The target is a helix-turn-helix DNA binding domain protein from unclassified Caudoviricetes.

Target sequence: MKATLNGVEVEGTPEELATLIRTYSEPTAPQSVSSRLTPKQAEVYHALQQFSNGAHYSLVAEATGLEAGVVNSRLNDIVKSYSDKLIQRIGSGVFKVVG

Starting antibody Fv, numbered sequentially along VH and along VL: VH: QVQLPESGPRLVKPSETLSLTCSVSGESISNDYYSWTWIRQHPGKGLEWIGNIQYDGFTFYSPSLKTRLTISIDTSKNQFYLRLNSATAADTAVYYCARARLLLSRGGYLGSSLDVWGQGTTVTVSS VL: DIVMTQSPLSLPVTPGEPASISCRSSQSLLVLKGYSALDWYLQKPGQSPQLLIYLASKRASGVPDRFSGSGSGTYFTLKISRVEAEDVGVYYCMQTLDGTLTFGQGTKVEIK

This is the structural model for those sequences.
């Protein structure tokens, strides 16, 4: 059986092609750690995530409509709680989503 | 009119702690848009970043120095400090403090620039 | 770790002529379209370093317009359109991408 995957012709059994298509076309996203965020933590995390190179917490506050001090506190809490695995600080008041 | 004079002992014995102070004048060290930086320069060599500190005590350290390095800040004195334990002759250098100004946009973080430098202080590690 | 590599390391120049220094980063320094986290510094003999260029191409306050920076991502150039005697010293590029800082090795510019 033949199929086209990302513009490349591949050949195999139906089961082999199904596995290849799932593995190649649909990479498994790492989701288990970020899913442990509380709703309040998730709000600031996802707003920060929109800034691929990081942002100052005041910009995240503007994006969420939350008070700047609340955003700064929640972002720092995530940094500590996850040992920089989800969010890292990269400057004074500046945070970036890891990965 | 911002100035960053470095001070501290200029001669340090091997195995002792190298300790320096940067005194910030003309501006509050408690600024959310700056971080405070130590850089050194060995005799006849280039610039080497040591680490930086933010007003709330958050630090970044050079990996090569991290195990011996402590940077601290005292906002009430408008000062930040360098302590490098277990000094060796390889730590002989001119030490600079510098202000790192954050570059920010509505698209996020853009970088940090060392826009103010101290005059530098020479520290010699020798018997 | 990001490695910054400068070329040349020594640059003898004639006053009035152009000069060019390159800097290469082991990783992309692009932060947004049109912005790279790359600075240039000059250390004149006996002085502290001073900021010349930030964001690859923007001149710091008080820097003459004969200095210009260009490049994006991994390759950057500092140009001096007409070298003056006061431009002697060591030029450093520096990455500022992610909270750590890395200088290039330096390029010594001197009058031949």

Every structure here is a computed model, so take each effect on binding as a prediction, not a measurement.

## Candidate 1: VH position 102

We begin in CDR-H3 with VH p.Leu102Gln. The leucine rests against the target's Ser92 and Val94. Benchmarked against the starting design, this candidate ranks higher for predicted binding and becomes the parent.

Glutamine lies against target Gly91 and Ser92 and hydrogen-bonds to the Ser92 backbone. An amide probably suits this loop's exposed backbone better than a hydrocarbon does.

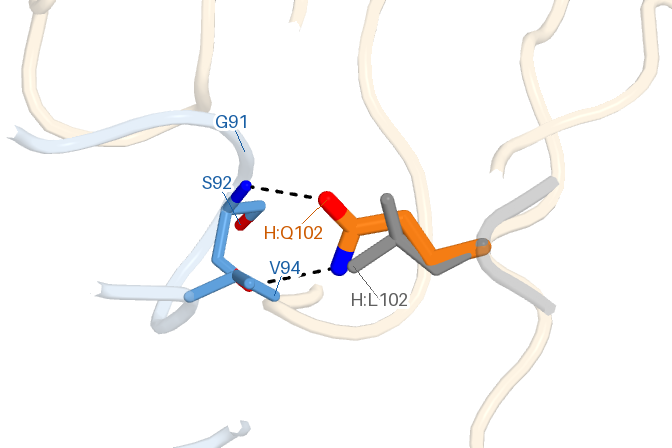
VH p.Leu102Gln beside target Gly91, Ser92 and Val94, with the old side chain gray, the new one orange and the target's residues blue. The close-ups each come from a single predicted structure, whose polar contacts are dashed; only those that persist from model to model count as bonds in the text.

## Candidate 2: VH position 54

Next is VH p.Gln54Asp, in CDR-H2. The glutamine hydrogen-bonds to target Arg89 and sits against Gly91 and Ser92. The variant is predicted to engage the target more strongly than the parent, so we keep it.

Aspartate forms a salt bridge with Arg89 and a hydrogen bond to the Ser92 backbone. The gain could come from its charge, or simply from a shorter side chain fitting better.

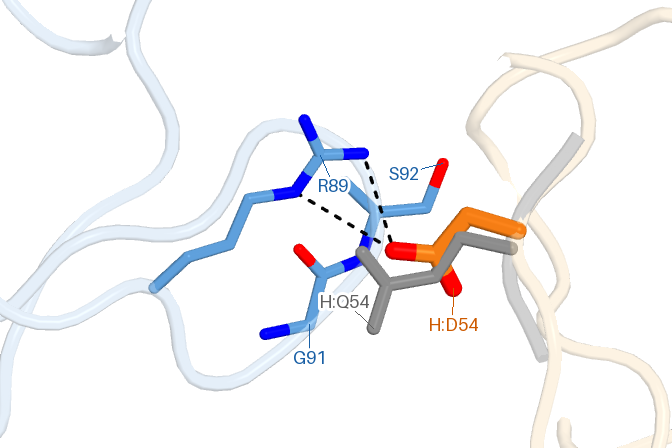
VH p.Gln54Asp with target Arg89, Gly91 and Ser92.

## Candidate 3: VH position 32

In CDR-H1, VH p.Asp32His replaces a residue that hydrogen-bonds to target His56 and Tyr57 and touches Ser92. We can class this mutation as affinity-neutral in the models, and the parent stays.

Histidine keeps the Tyr57 bond and makes backbone hydrogen bonds with His56 and Ser92. One polar arrangement seems to substitute for another.

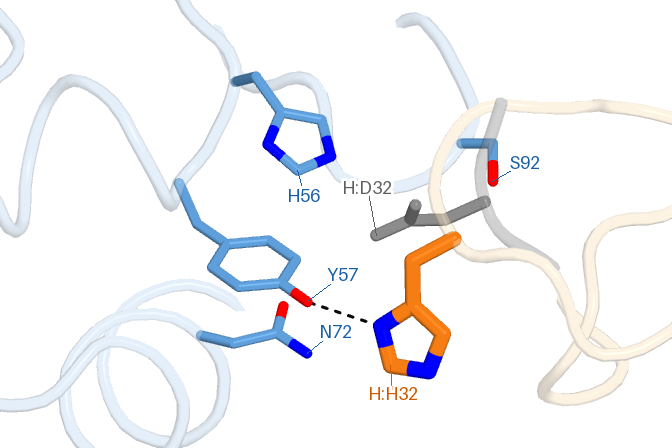
VH p.Asp32His with target His56, Tyr57, Asn72 and Ser92.

## Candidate 4: VH 31, 32, 60 and VL 32

Now we combine VH p.Asn31Ser, p.Asp32His and p.Phe60Leu with VL p.Leu32Asn. VH Asn31 grazes target Ser92, VH Asp32 bonds to His56 and Tyr57, VH Phe60 covers Arg89 through Gly91, and VL Leu32 brushes Asn53. Set against the parent, the combination ranks higher for modelled binding and takes its place.

VH Ser31 makes a backbone hydrogen bond with Ser92, VH His32 repeats its earlier bonds and leans on Tyr57, and VH Leu60 touches only Ile90. VL Asn32 hydrogen-bonds to target Ser52 and Asn53. Better polar pairing may explain the gain, but we cannot credit any one mutation, and the histidine alone was neutral.

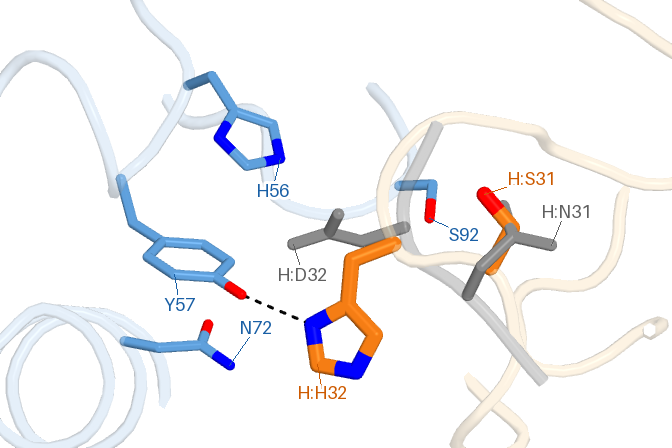
VH p.Asp32His and p.Asn31Ser with target His56, Tyr57, Asn72 and Ser92, the old binder laid onto the new pose.

## Candidate 5: VL position 30

VL p.Leu30Ala shortens a CDR-L1 residue that only skims target Asn53. This variant is expected to bind about as strongly as the parent, which we retain.

Alanine is just as marginal a contact, suggesting that the leucine contributes little to the interface.

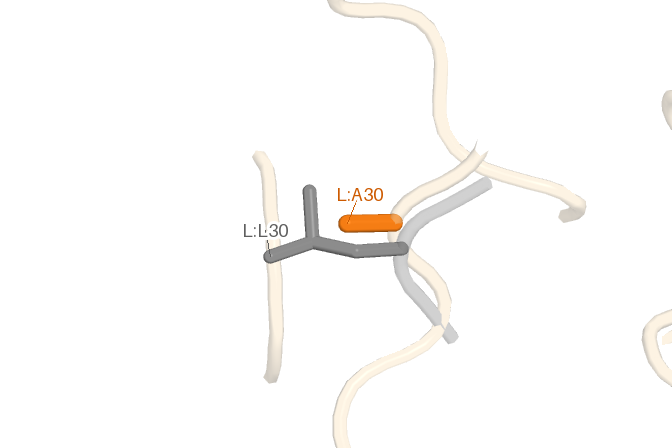
VL p.Leu30Ala, with no target residue close enough to be drawn.

## Candidate 6: VH position 102

With VH p.Gln102Arg we change a glutamine that now rests on target Ser92 and Val94. The prediction is strongly affinity-reducing, and the mutation is dropped.

Arginine hardly touches the target, and VH Ser31 and His32 lose hydrogen bonds to it. A long, positive side chain is probably hard to accommodate against this loop.

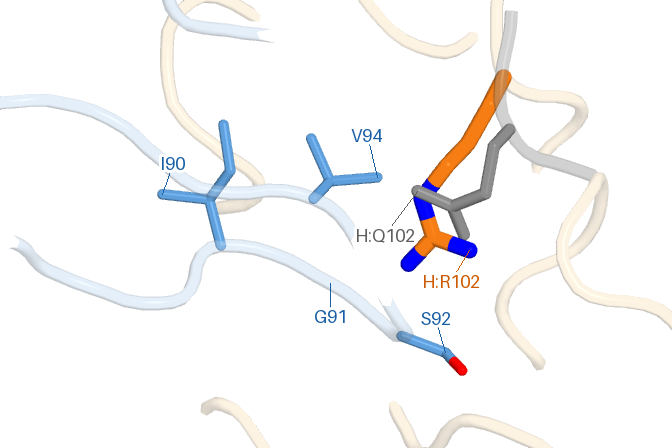
VH p.Gln102Arg with target Ile90, Gly91, Ser92 and Val94.

## Candidate 7: VH 34, 35, 108 and VL 31

Here we take VH p.Tyr34Val, p.Ser35Gln and p.Gly108Leu with VL p.Val31Ser. VH Tyr34 and Ser35 hydrogen-bond to target Ser92, VH Gly108 lies loosely near Phe51 and Leu59, and VL Val31 touches Asn53. Compared with the parent, the set ranks about equally for predicted binding and is not adopted.

VH Val34 and Gln35 give up the Ser92 bonds, though the glutamine touches Gly91. VH Leu108 settles onto Phe51 and Leu59, and VL Ser31 makes a backbone hydrogen bond with Asn53. Gains and losses may cancel.

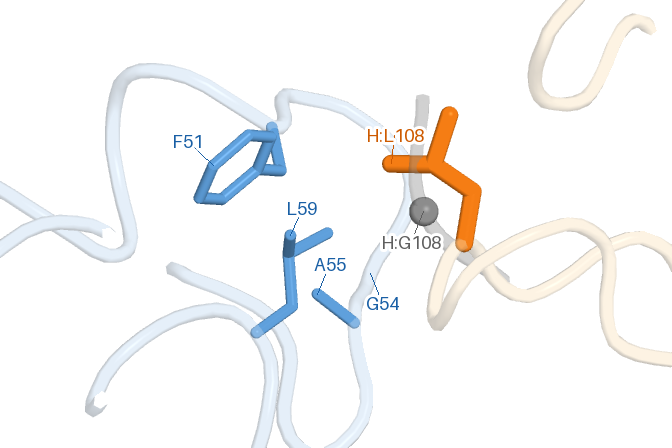
VH p.Gly108Leu with target Phe51, Gly54, Ala55 and Leu59.

## Candidate 8: VH position 104

VH p.Leu104Tyr replaces the CDR-H3 leucine that lies against target His56. The variant is modelled to hold the target less strongly, so the parent remains.

Tyrosine finds no stable contact. Its large, rigid ring probably cannot sit where the branched leucine does.

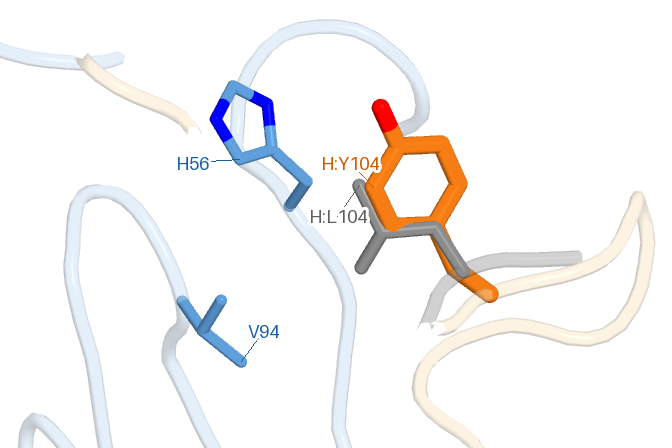
VH p.Leu104Tyr with target His56 and Val94.

## Candidate 9: VH 56, 102, 107 and VL 99

This candidate carries VH p.Asp56Tyr, p.Gln102Val and p.Gly107Leu with VL p.Gly99Val. VH Asp56 forms a salt bridge with target Arg89, and VH Gln102 contacts Ser92 and Val94. VH Gly107 grazes Phe51, as VL Gly99 does Ile90. Together, the mutations are predicted to reduce affinity sharply, and we discard them.

The modelling yields no reliable bound arrangement, so there are no new contacts to interpret. Lost charge pairing and crowding at the glycine positions are both plausible causes.

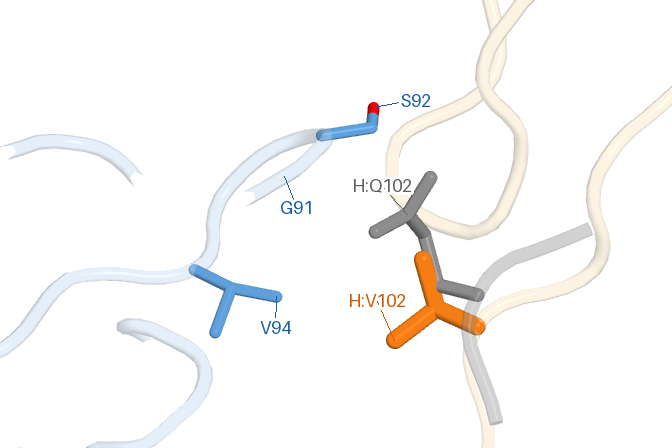
VH p.Gln102Val with target Gly91, Ser92 and Val94.

## Candidate 10: VH position 35

VH p.Ser35Asn changes a serine that hydrogen-bonds to the backbone of target Ser92. Benchmarked against the parent, it ranks lower for computed binding and is set aside.

Asparagine loses that bond and only brushes Gly91 and Ser92. The small hydroxyl seems the better fit, although glutamine was tolerated here alongside the other mutations of candidate 7.

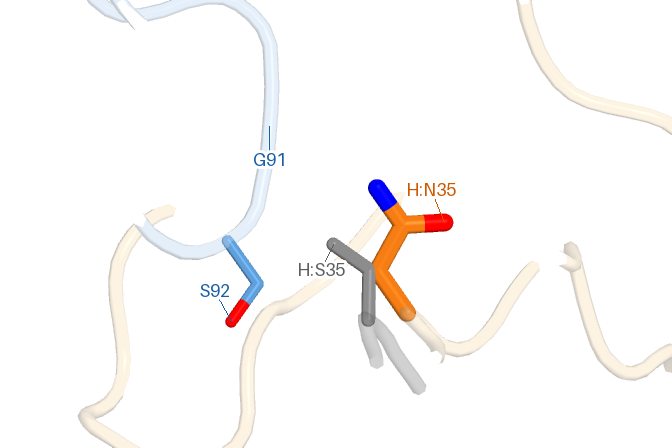
VH p.Ser35Asn with target Gly91 and Ser92.

## Candidate 11: VH position 34

Next door is VH p.Tyr34His, where the tyrosine makes a backbone hydrogen bond with target Ser92. The variant is predicted to engage the target about as strongly as the parent, which stays.

Histidine keeps that bond, so the identity of the ring probably matters little. VH Ser35 loses its own bond to Ser92, a hint that this bond alone does not explain the previous result.

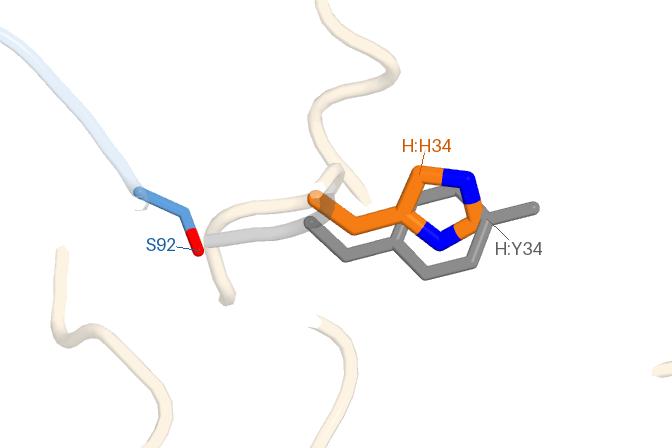
VH p.Tyr34His with target Ser92.

## Candidate 12: VH position 106

VH p.Arg106Tyr alters a CDR-H3 residue in only faint contact with target Met1, Phe51 and Leu59. The models class it as strongly affinity-reducing, and we leave it behind.

Tyrosine lies against a different patch, including target Leu5, Val10 and Leu17, and pairs backbone to backbone with Glu11. These contacts do not explain the drop, but they show that more contact need not mean better predicted binding.

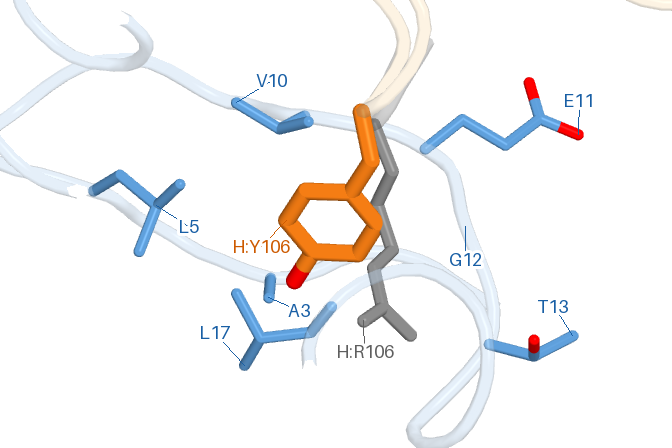
VH p.Arg106Tyr with target Leu5, Val10, Glu11 and Leu17, the old binder laid onto the new pose.

## Candidate 13: VH 56, 58, 60 and 109

Now consider VH p.Asp56Gln, p.Phe58Asp, p.Leu60Tyr and p.Tyr109Leu. VH Asp56 and Phe58 meet target Arg89 by charge and by packing, VH Leu60 touches Ile90, and VH Tyr109 covers Gly54, Ile90 and Val94. Relative to the parent, this candidate ranks far lower for predicted binding and is rejected.

No dependable pose emerges. Several supports around the target's Arg89 strand change at once, which may be too much. Like candidate 9, it removes VH Asp56, but neither isolates that loss.

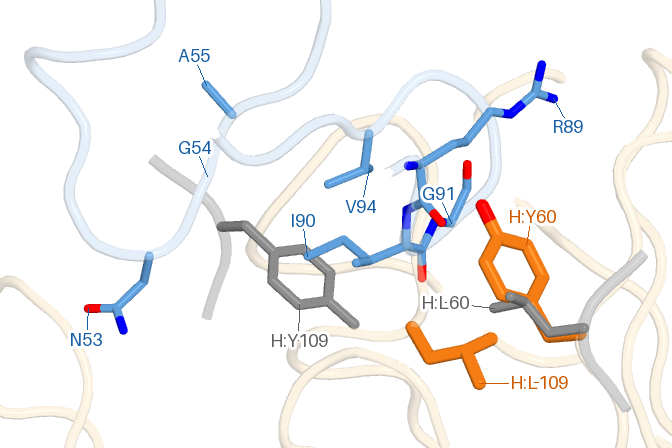
VH p.Tyr109Leu and p.Leu60Tyr with target Gly54, Arg89, Ile90 and Val94, the variant laid onto the parent's pose.

## Candidate 14: VH position 54

VH p.Asp54Ala removes a salt bridge with target Arg89 and a hydrogen bond to the Ser92 backbone. The variant is expected to bind about as strongly as the parent, and we keep the aspartate.

Alanine simply rests on Ser92, while VH Asp56 still pairs with Arg89. So the gain in candidate 2 may owe more to a shorter side chain than to charge.

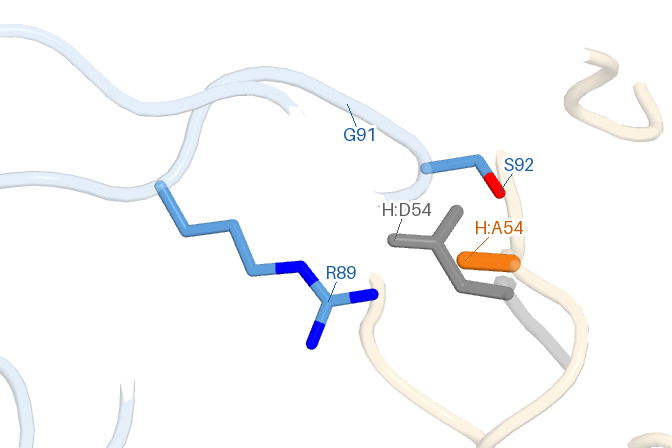
VH p.Asp54Ala with target Arg89, Gly91 and Ser92.

## Candidate 15: VH 60, 107, 109 and VL 98

We combine VH p.Leu60Phe, p.Gly107Ala and p.Tyr109Phe with VL p.Asp98Glu. VH Leu60 contacts target Ile90, and VH Tyr109 bonds to Gly54 and covers Ile90 and Val94. VH Gly107 skims Phe51, and VL Asp98 skims Ile90. The predicted effect is affinity-neutral, so the parent is unchanged.

VH Phe60 again spans Arg89 through Gly91, VH Phe109 preserves tyrosine's main contacts, and VH Ala107 stays peripheral. VL Glu98 gains a salt bridge with target Lys96, perhaps offset by hydrogen bonds lost at Ser92.

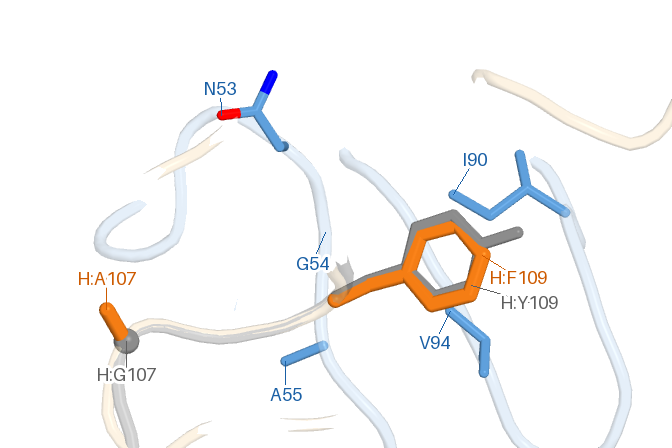
VH p.Tyr109Phe and p.Gly107Ala with target Asn53, Gly54, Ala55, Ile90 and Val94.

## Candidate 16: VH position 55

VH p.Tyr55Arg replaces a tyrosine that hydrogen-bonds to Asn72, on a target helix. Measured against the parent's model, it ranks lower for predicted binding and is not carried forward.

Arginine misses Asn72 and scarcely reaches Ser92. The lost bond may matter, as may a positive charge in a loop that faces target Arg89.

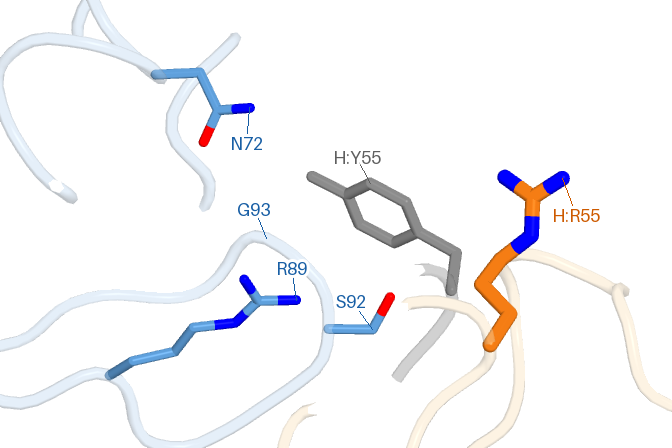
VH p.Tyr55Arg with target Asn72, Arg89, Ser92 and Gly93.

## Candidate 17: VH position 109

VH p.Tyr109Trp enlarges a residue that pairs backbone to backbone with target Gly54 and covers Ile90 and Val94. The variant is predicted to engage the target about as strongly as the parent, which stands.

Tryptophan keeps the backbone bond and the Ile90 and Val94 contacts, as phenylalanine did. Any of these aromatic rings seems able to cover this hydrophobic patch.

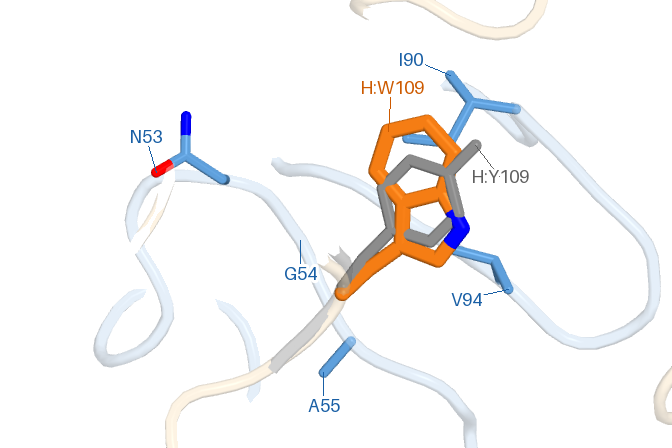
VH p.Tyr109Trp with target Asn53, Gly54, Ala55, Ile90 and Val94.

## The resulting design

The best design overall is candidate 4, which ranks far above the start for predicted binding and has a confidently modelled interface. It carries VH p.Asn31Ser, p.Asp32His, p.Gln54Asp, p.Phe60Leu and p.Leu102Gln, with VL p.Leu32Asn.

Final sequence: VH: QVQLPESGPRLVKPSETLSLTCSVSGESISSHYYSWTWIRQHPGKGLEWIGNIDYDGFTLYSPSLKTRLTISIDTSKNQFYLRLNSATAADTAVYYCARARQLLSRGGYLGSSLDVWGQGTTVTVSS VL: DIVMTQSPLSLPVTPGEPASISCRSSQSLLVNKGYSALDWYLQKPGQSPQLLIYLASKRASGVPDRFSGSGSGTYFTLKISRVEAEDVGVYYCMQTLDGTLTFGQGTKVEIK

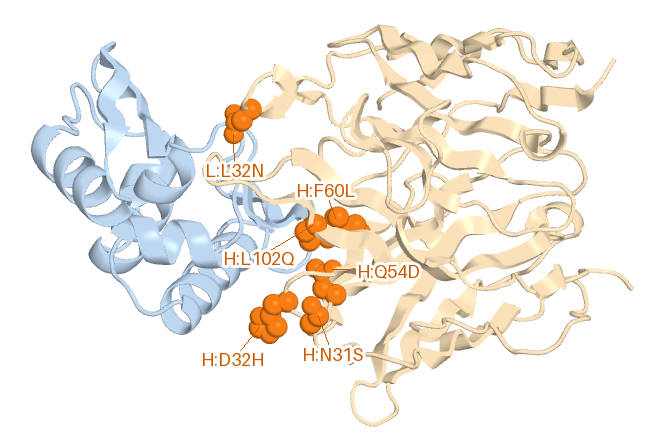
The whole final complex, with the target pale blue, the binder pale orange and side chains that differ from the start as orange spheres.

## What this target wants

The predictions favor a close, polar fit around the target's Ser92 loop: glutamine at VH 102, serine at VH 35, a short side chain at VH 54, and backbone hydrogen bonds from CDR-H1. Target Arg89 is met by VH Asp56 and Phe58, which seem worth keeping, though neither was changed alone.

Target Ile90 and Val94 suit an aromatic ring at VH 109, with leucine or phenylalanine at VH 60. Around the edges, the models favor leucine at VH 104 against target His56 and tyrosine at VH 55 reaching Asn72. Aspartate or histidine at VH 32 can bond to Tyr57, and VL Asn32, part of a favorable combination, supplies polar contacts to Ser52 and Asn53.

VL 30 and VH 34 appear to leave room for variation. The predictions argue against arginine at VH 55 or 102, tyrosine at VH 104 or 106, asparagine at VH 35, and replacing several partners of the target's Arg89 strand at once.